# Design review: a nanobody against 2-C-methyl-D-erythritol 2,4-cyclodiphosphate synthase

The starting design was a 114-residue nanobody that lay across a largely helical surface of its target, 2-C-methyl-D-erythritol 2,4-cyclodiphosphate synthase from Bacteroidota. All structures and binding effects described here were computed, not measured.

Target sequence: MSYRIGFGVDYHQLVTGKKLWIGGIEIPHDKGATGHSDADVLLHAICDALLGALSLGDIGVHFPNNSDKYKDIDSKILLRETFDLIQKEGYDVVNIDSTICLERPRINPYVMKMRETIAPIVHLSVRDVSIKATTTEQMGFVGREEGLKAYATVLLEKKSENVAMGEM

Starting design: DVQLQESGGGLVQAGGSLRLSCAASGSILSLLEVGWWRQAPGKEREFVARIILSKSIKLADSVKGRFTISIDSAENTLALQMNRLKPEDTAVYYCFAILKEAYWGQGTQVTVSS

Computed backbone of the complex, before any changes:
């Protein structure tokens, strides 16, 4: 069996008047993230980790922000398409570990719903999707509530009987 | 919130057919994804079939050629037509949807006897 590790990092600016999407769910707050798609920092970091594990580049290579196809798109769709690419390469996801750096709002009440949303998209059980949160204790751009970031690592496993070279 | 209710499970002999249905509380056509998963005793829940609306259908390799997934927009239901059933298809089958988050039905038992 062959295993591959991936790592992803993403950052987004927080502004008033935008919805806050993290981990595939909307979180009530007076600020939201700007950027590509719905700017879901966690799903983007996970996509980058998945792509990176197979040396396929990053989310911007596969879903360019200057393409009308991906404008304002729900990042759950980006995660689904990224996962389909991973499966086409002949890999399954083993687990995901992640950390969200965000001063406010508190996200602990939403973590289980994020895990429940992400897991079926990447064909995992909930127990294989770990999401942790931290603040910077009011230091830096995260602490000043100017932005947020996420880190993700993934482990991929080569499918034992499948060579994804030919899809029937 | 999306509420999902499965129906159509039951006992069937190997080689037989069964049709599952899933009713949704809101319009199925407004969802991002709908599908079916199953869980056999002592095993983890596994993917069976999905529709990404207006785009594509995907089925698990183990059911390709035997199962068909479809939407009945008039009845606002998702269906799974299961043909040439095998004992290894025995499981609780769950309706699944994605919109603002992931949603699951309560499941319906399908038992395939030898």

Residues are numbered sequentially along each chain, not by an antibody scheme. In the binder's CDR1, L32 rested on target D74 and E33 formed a salt bridge with target R80. In CDR2, R50 and I52 lay against that same arginine, while R50 and K58 both paired with target D84. CDR3 set I98 against target K76 and I121, E101 against target K113, and A102 against target T117. The framework also took part, with W37, F47 and W104 covering the patch formed by target P120 and H123.

A script chose the swaps, and each variant was built on the current lead and compared with it.

## 1. L99D

The CDR3 swap L99D improved predicted binding, and the variant became the current lead. Leucine had only grazed target D74 and K76, whereas D99 made a backbone hydrogen bond to K76. Replacing a poorly buried hydrophobic group may have helped the loop settle, although a backbone bond says little about which side chain is preferred.

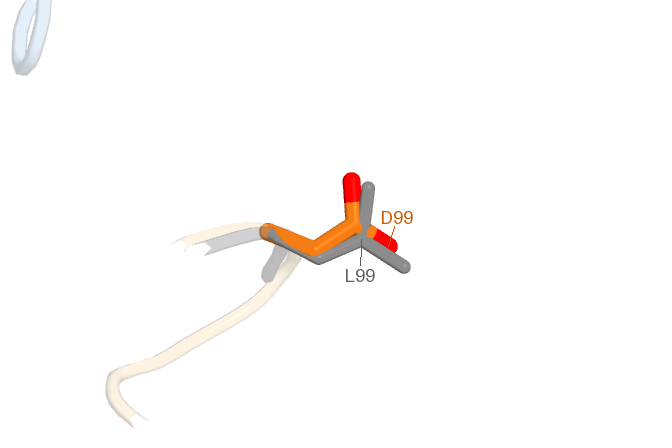
Close-up of L99D, with the old side chain gray and the new one orange; target residues, blue in the close-ups, are too distant to be drawn here. Each close-up shows one of several predicted models, with close polar atoms joined by dashes; the description keeps to bonds found in a majority of the models.

## 2. D99N

With D99N, the design ranked lower than the current lead, so aspartate stayed. Asparagine, similar in shape but neutral, kept the backbone hydrogen bond to target K76, and binder A102 gained contact with target T117. These contacts did not explain the decline.

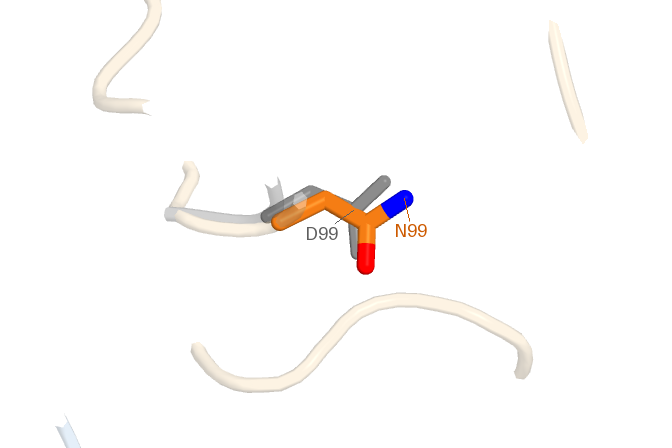
Close-up of D99N, with no target residue near enough to be drawn.

## 3. R50W

R50W, in CDR2, scored far below the current lead and was dropped. Binder R50 had formed a salt bridge with target D84, despite lying near the positive charge of target R80. The tryptophan variant could not be placed reliably on the target, leaving no new contacts to inspect. A rigid, neutral indole cannot supply that salt bridge, and its bulk may also have been hard to accommodate.

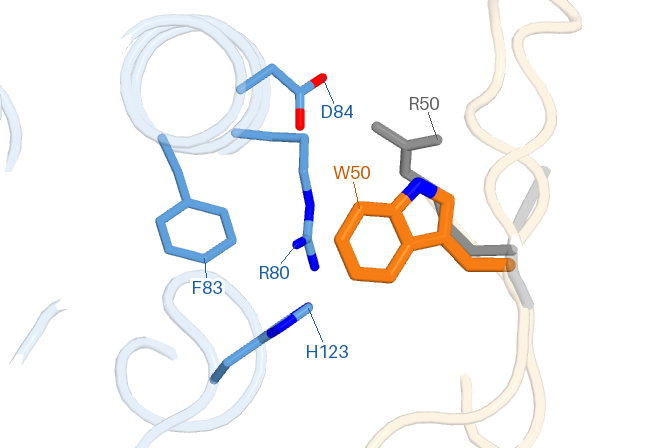
R50W shown with target R80, F83, D84 and H123.

## 4. R50K

R50K was predicted to destabilize the complex severely, and arginine was retained. Although lysine preserved the positive charge, no dependable binding arrangement emerged. Charge alone therefore seemed insufficient: the pairing with target D84 may rely on arginine's longer reach and its flat guanidinium group, which can donate hydrogen bonds to both oxygens of a carboxylate.

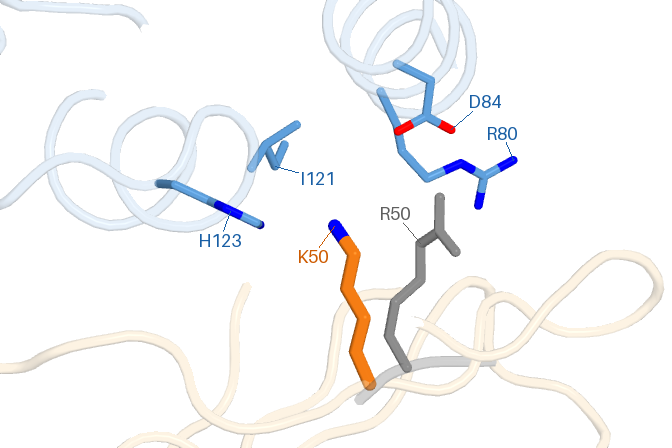
R50K shown with target R80, D84, I121 and H123.

## 5. I98V

Predicted binding was sharply reduced by I98V in CDR3, which was not kept. Isoleucine had nestled against target K76 and I121, while with valine the binder's position became uncertain. Valine is just one carbon smaller, suggesting that this site needs enough length to reach I121 and the aliphatic part of K76.

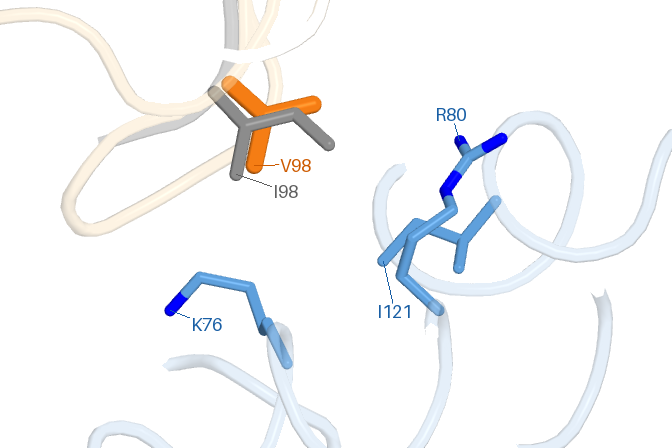
I98V beside target K76, R80 and I121.

## 6. E33D

The CDR1 variant E33D ranked much lower, leaving the current lead in place. Glutamate had made a salt bridge with target R80, and the aspartate version yielded no trustworthy model of the complex. Since the charge was the same, the likely difficulty was distance, with the shorter side chain holding its carboxylate too far from the arginine.

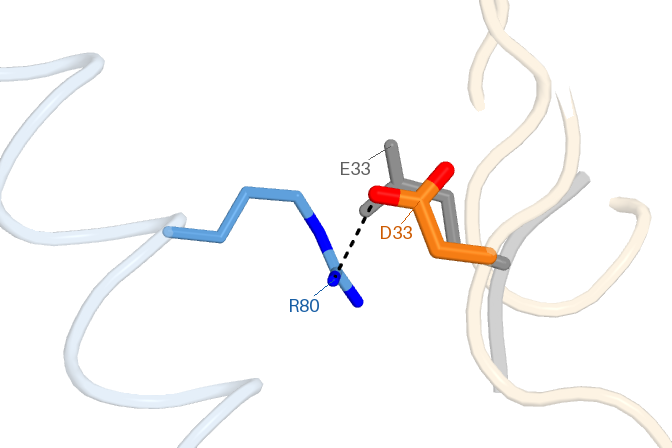
E33D beside target R80.

## 7. R50L

R50L was expected to reduce affinity and was set aside. Leucine lay against target R80 and removed the close approach of like charges, but it gave up the salt bridge to target D84. That bridge was apparently worth more than relief from the repulsion. The penalty was milder than with tryptophan or lysine, perhaps because a compact, neutral side chain could still fit along R80.

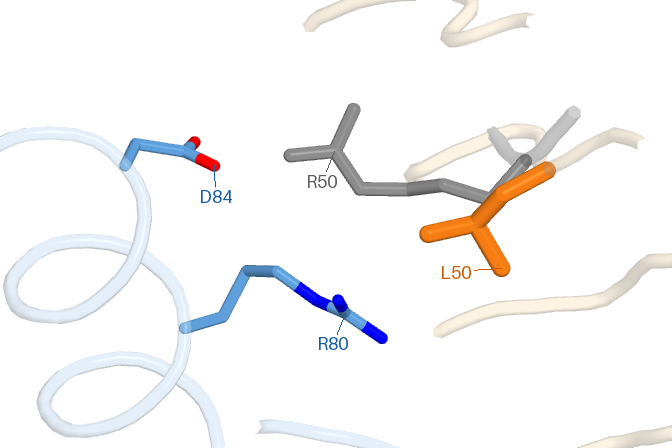
Close-up of R50L with target R80 and D84.

## 8. L32Y

Introducing L32Y into CDR1 greatly reduced predicted binding, so leucine remained. L32 had rested on target D74, but tyrosine instead met target I77 and R80 and hydrogen-bonded to E81. The binder shifted: its K100 gained a backbone hydrogen bond to target K76 and its A102 met target T117, while its K58 lost the salt bridge to target D84. The larger ring seems to have won local contacts at the cost of the overall fit.

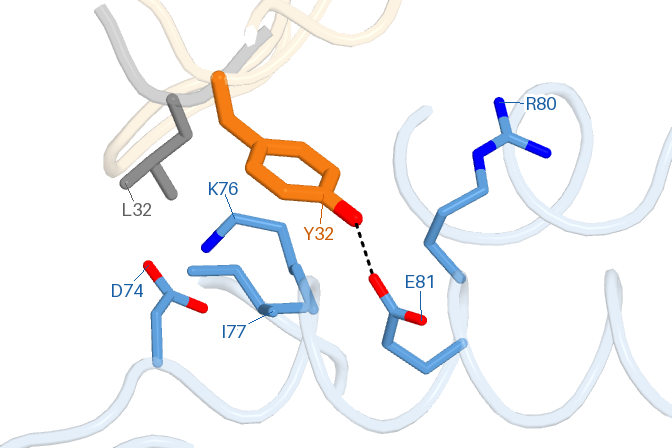
L32Y among target D74, K76, I77, R80 and E81.

## 9. A102G

A102G, in CDR3, scored far below the current lead and was discarded. In that lead, alanine only brushed target E116, T117 and P120, yet the glycine variant had no convincing placement. Such light contacts did not account for so large an effect. One possibility is that glycine made the loop too flexible to hold its neighbors in position.

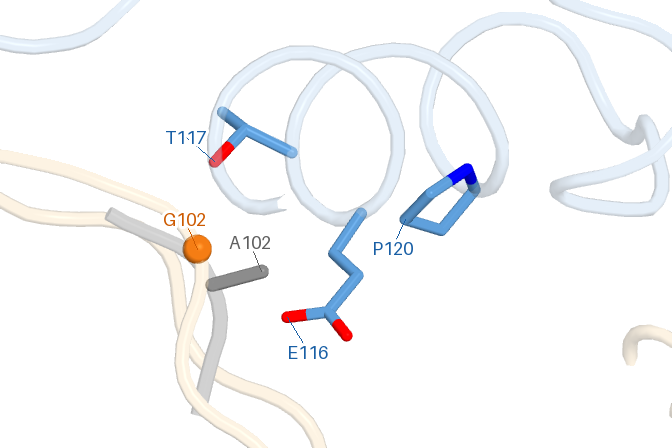
A102G shown with target E116, T117 and P120.

## 10. I52F

The CDR2 swap I52F was predicted to stabilize the complex substantially, and it joined L99D in the current lead. Isoleucine had contacted target R80, whereas phenylalanine spread across I77, R80 and E81. A broad, flat ring plausibly suits this stretch of helix, where it can cover both the isoleucine and the hydrocarbon stems of the charged residues. The gain came despite binder E44 now sitting near the like charge of target D128.

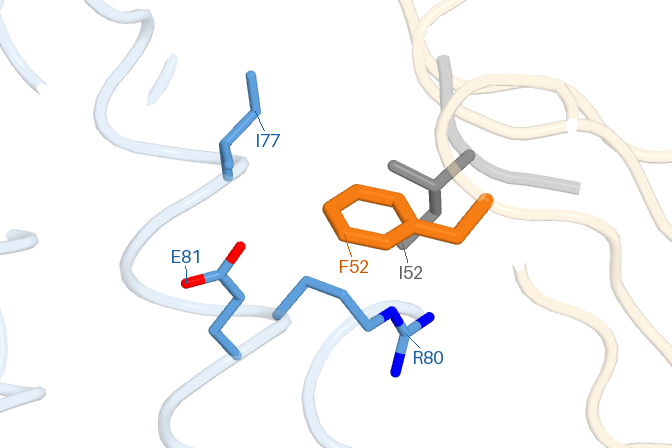
Close-up of I52F with target I77, R80 and E81.

## 11. F52Y

F52Y ranked much lower than the new lead, and phenylalanine was kept. Tyrosine stayed against target R80 and E81 and added a hydrogen bond to E81, but lost contact with I77. Accommodating the hydroxyl may have drawn the ring off that hydrophobic residue. Of the side chains tried here, only phenylalanine covered I77, which suggests that this contact mattered more than the added hydrogen bond.

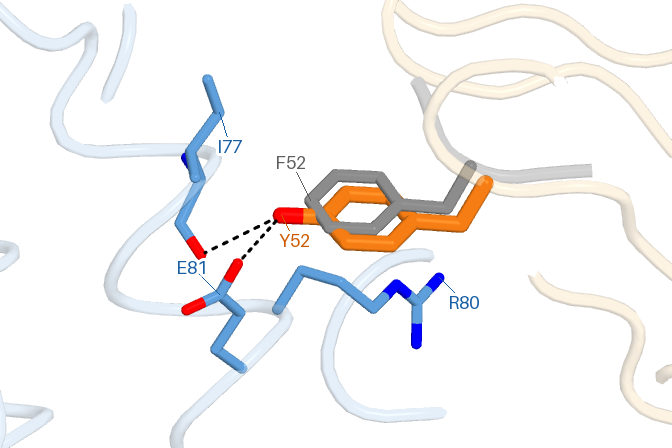
F52Y beside target I77, R80 and E81.

## 12. L53F

At the next CDR2 position, L53F reduced predicted binding and was not carried forward. Both side chains leaned on target I77. Elsewhere, binder R50 gained packing against target R80, and binder E44 no longer lay close to target D128. None of this clearly explained the loss, though the larger ring had found no additional partner.

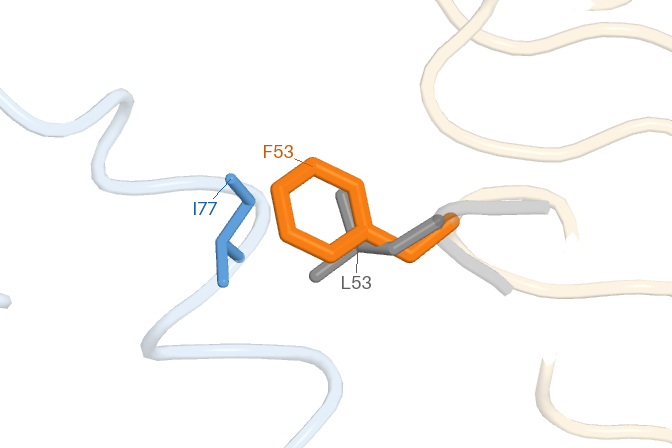
L53F shown with target I77.

## 13. I98L

I98L was expected to enhance affinity, and it entered the current lead alongside I52F+L99D. Leucine touched the same target residues as isoleucine, K76 and I121, while the like-charge approach between binder E44 and target D128 disappeared. Taken with the valine result, this suggests that the site needs the full side-chain volume and suits branching farther from the backbone. The contacts alone did not settle the cause.

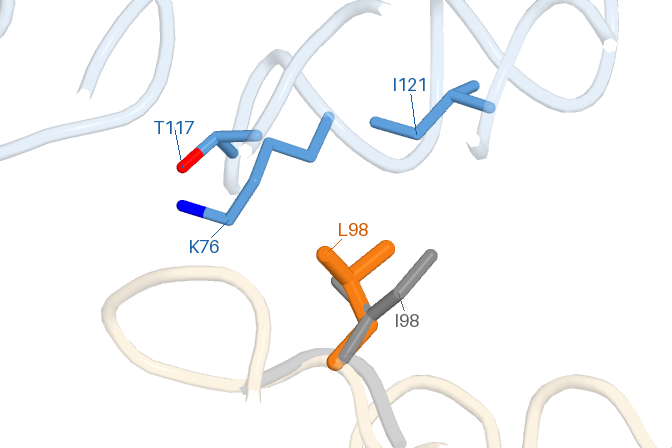
I98L among target K76, T117 and I121.

## 14. D99S

Predicted binding was essentially unchanged by D99S, and the current lead kept aspartate. Serine preserved the backbone hydrogen bond to target K76, so a negative charge appeared unnecessary here. Asparagine had made that bond too and ranked lower, albeit in an earlier lead, so the bond alone could not explain the preferences at this position.

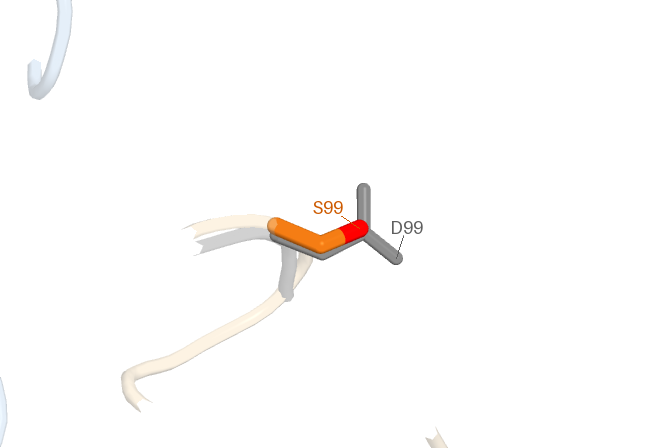
Close-up of D99S, with no target residue within drawing distance.

## 15. L53E

The L53E variant scored below the current lead and was not adopted. Leucine's contact with target I77 gave way to a carboxylate near the negatively charged target E81. Binder L32 also lost its contact with target D74, and binder F52 its contact with E81. Repulsion and lost hydrophobic cover probably combined to unsettle this part of the interface.

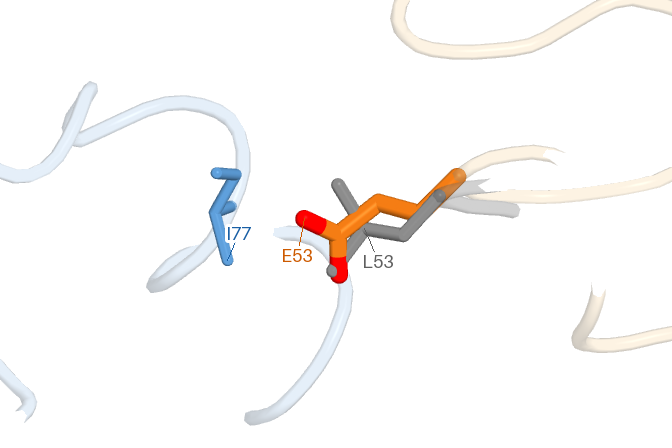
L53E beside target I77.

## The final design and what the target favors

The best design was I52F+I98L+L99D, which ranked far higher than the start and had a confidently predicted interface.

Final sequence: DVQLQESGGGLVQAGGSLRLSCAASGSILSLLEVGWWRQAPGKEREFVARIFLSKSIKLADSVKGRFTISIDSAENTLALQMNRLKPEDTAVYYCFALDKEAYWGQGTQVTVSS

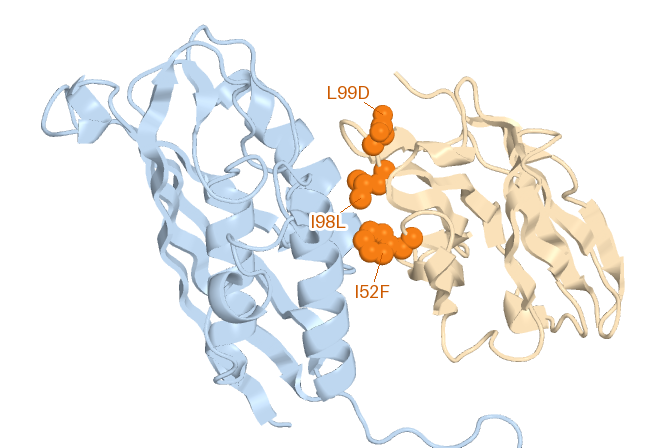
The whole final complex, with the target pale blue, the binder pale orange and the side chains changed by I52F+I98L+L99D as orange spheres.

The predictions favored long, charged side chains facing target R80 and D84: glutamate at binder position 33 and arginine at 50. Beside them, they favored nonpolar cover for target I77, supplied by phenylalanine at 52 and leucines at 32 and 53. In CDR3, leucine at 98 was the best tested partner for target K76 and I121, while aspartate or serine suited 99 and alanine was preferred to glycine at 102.

Other contacts persisted but were never tested by a swap. Binder K58 paired with target D84 and Q87, binder E44 with target R127, and binder E101 with target K113. The binder's aromatic W37, F47, F96 and W104 covered the patch at target P120 and H123.

The predictions argued against shortening binder residues 33 or 98, replacing R50, placing aromatic rings at 32 or 53, adding a hydroxyl to F52, or putting an acid at 53 near target E81. Even conservative swaps could carry large predicted costs, so the computed preference was for side chains that matched this surface in reach and shape as well as charge.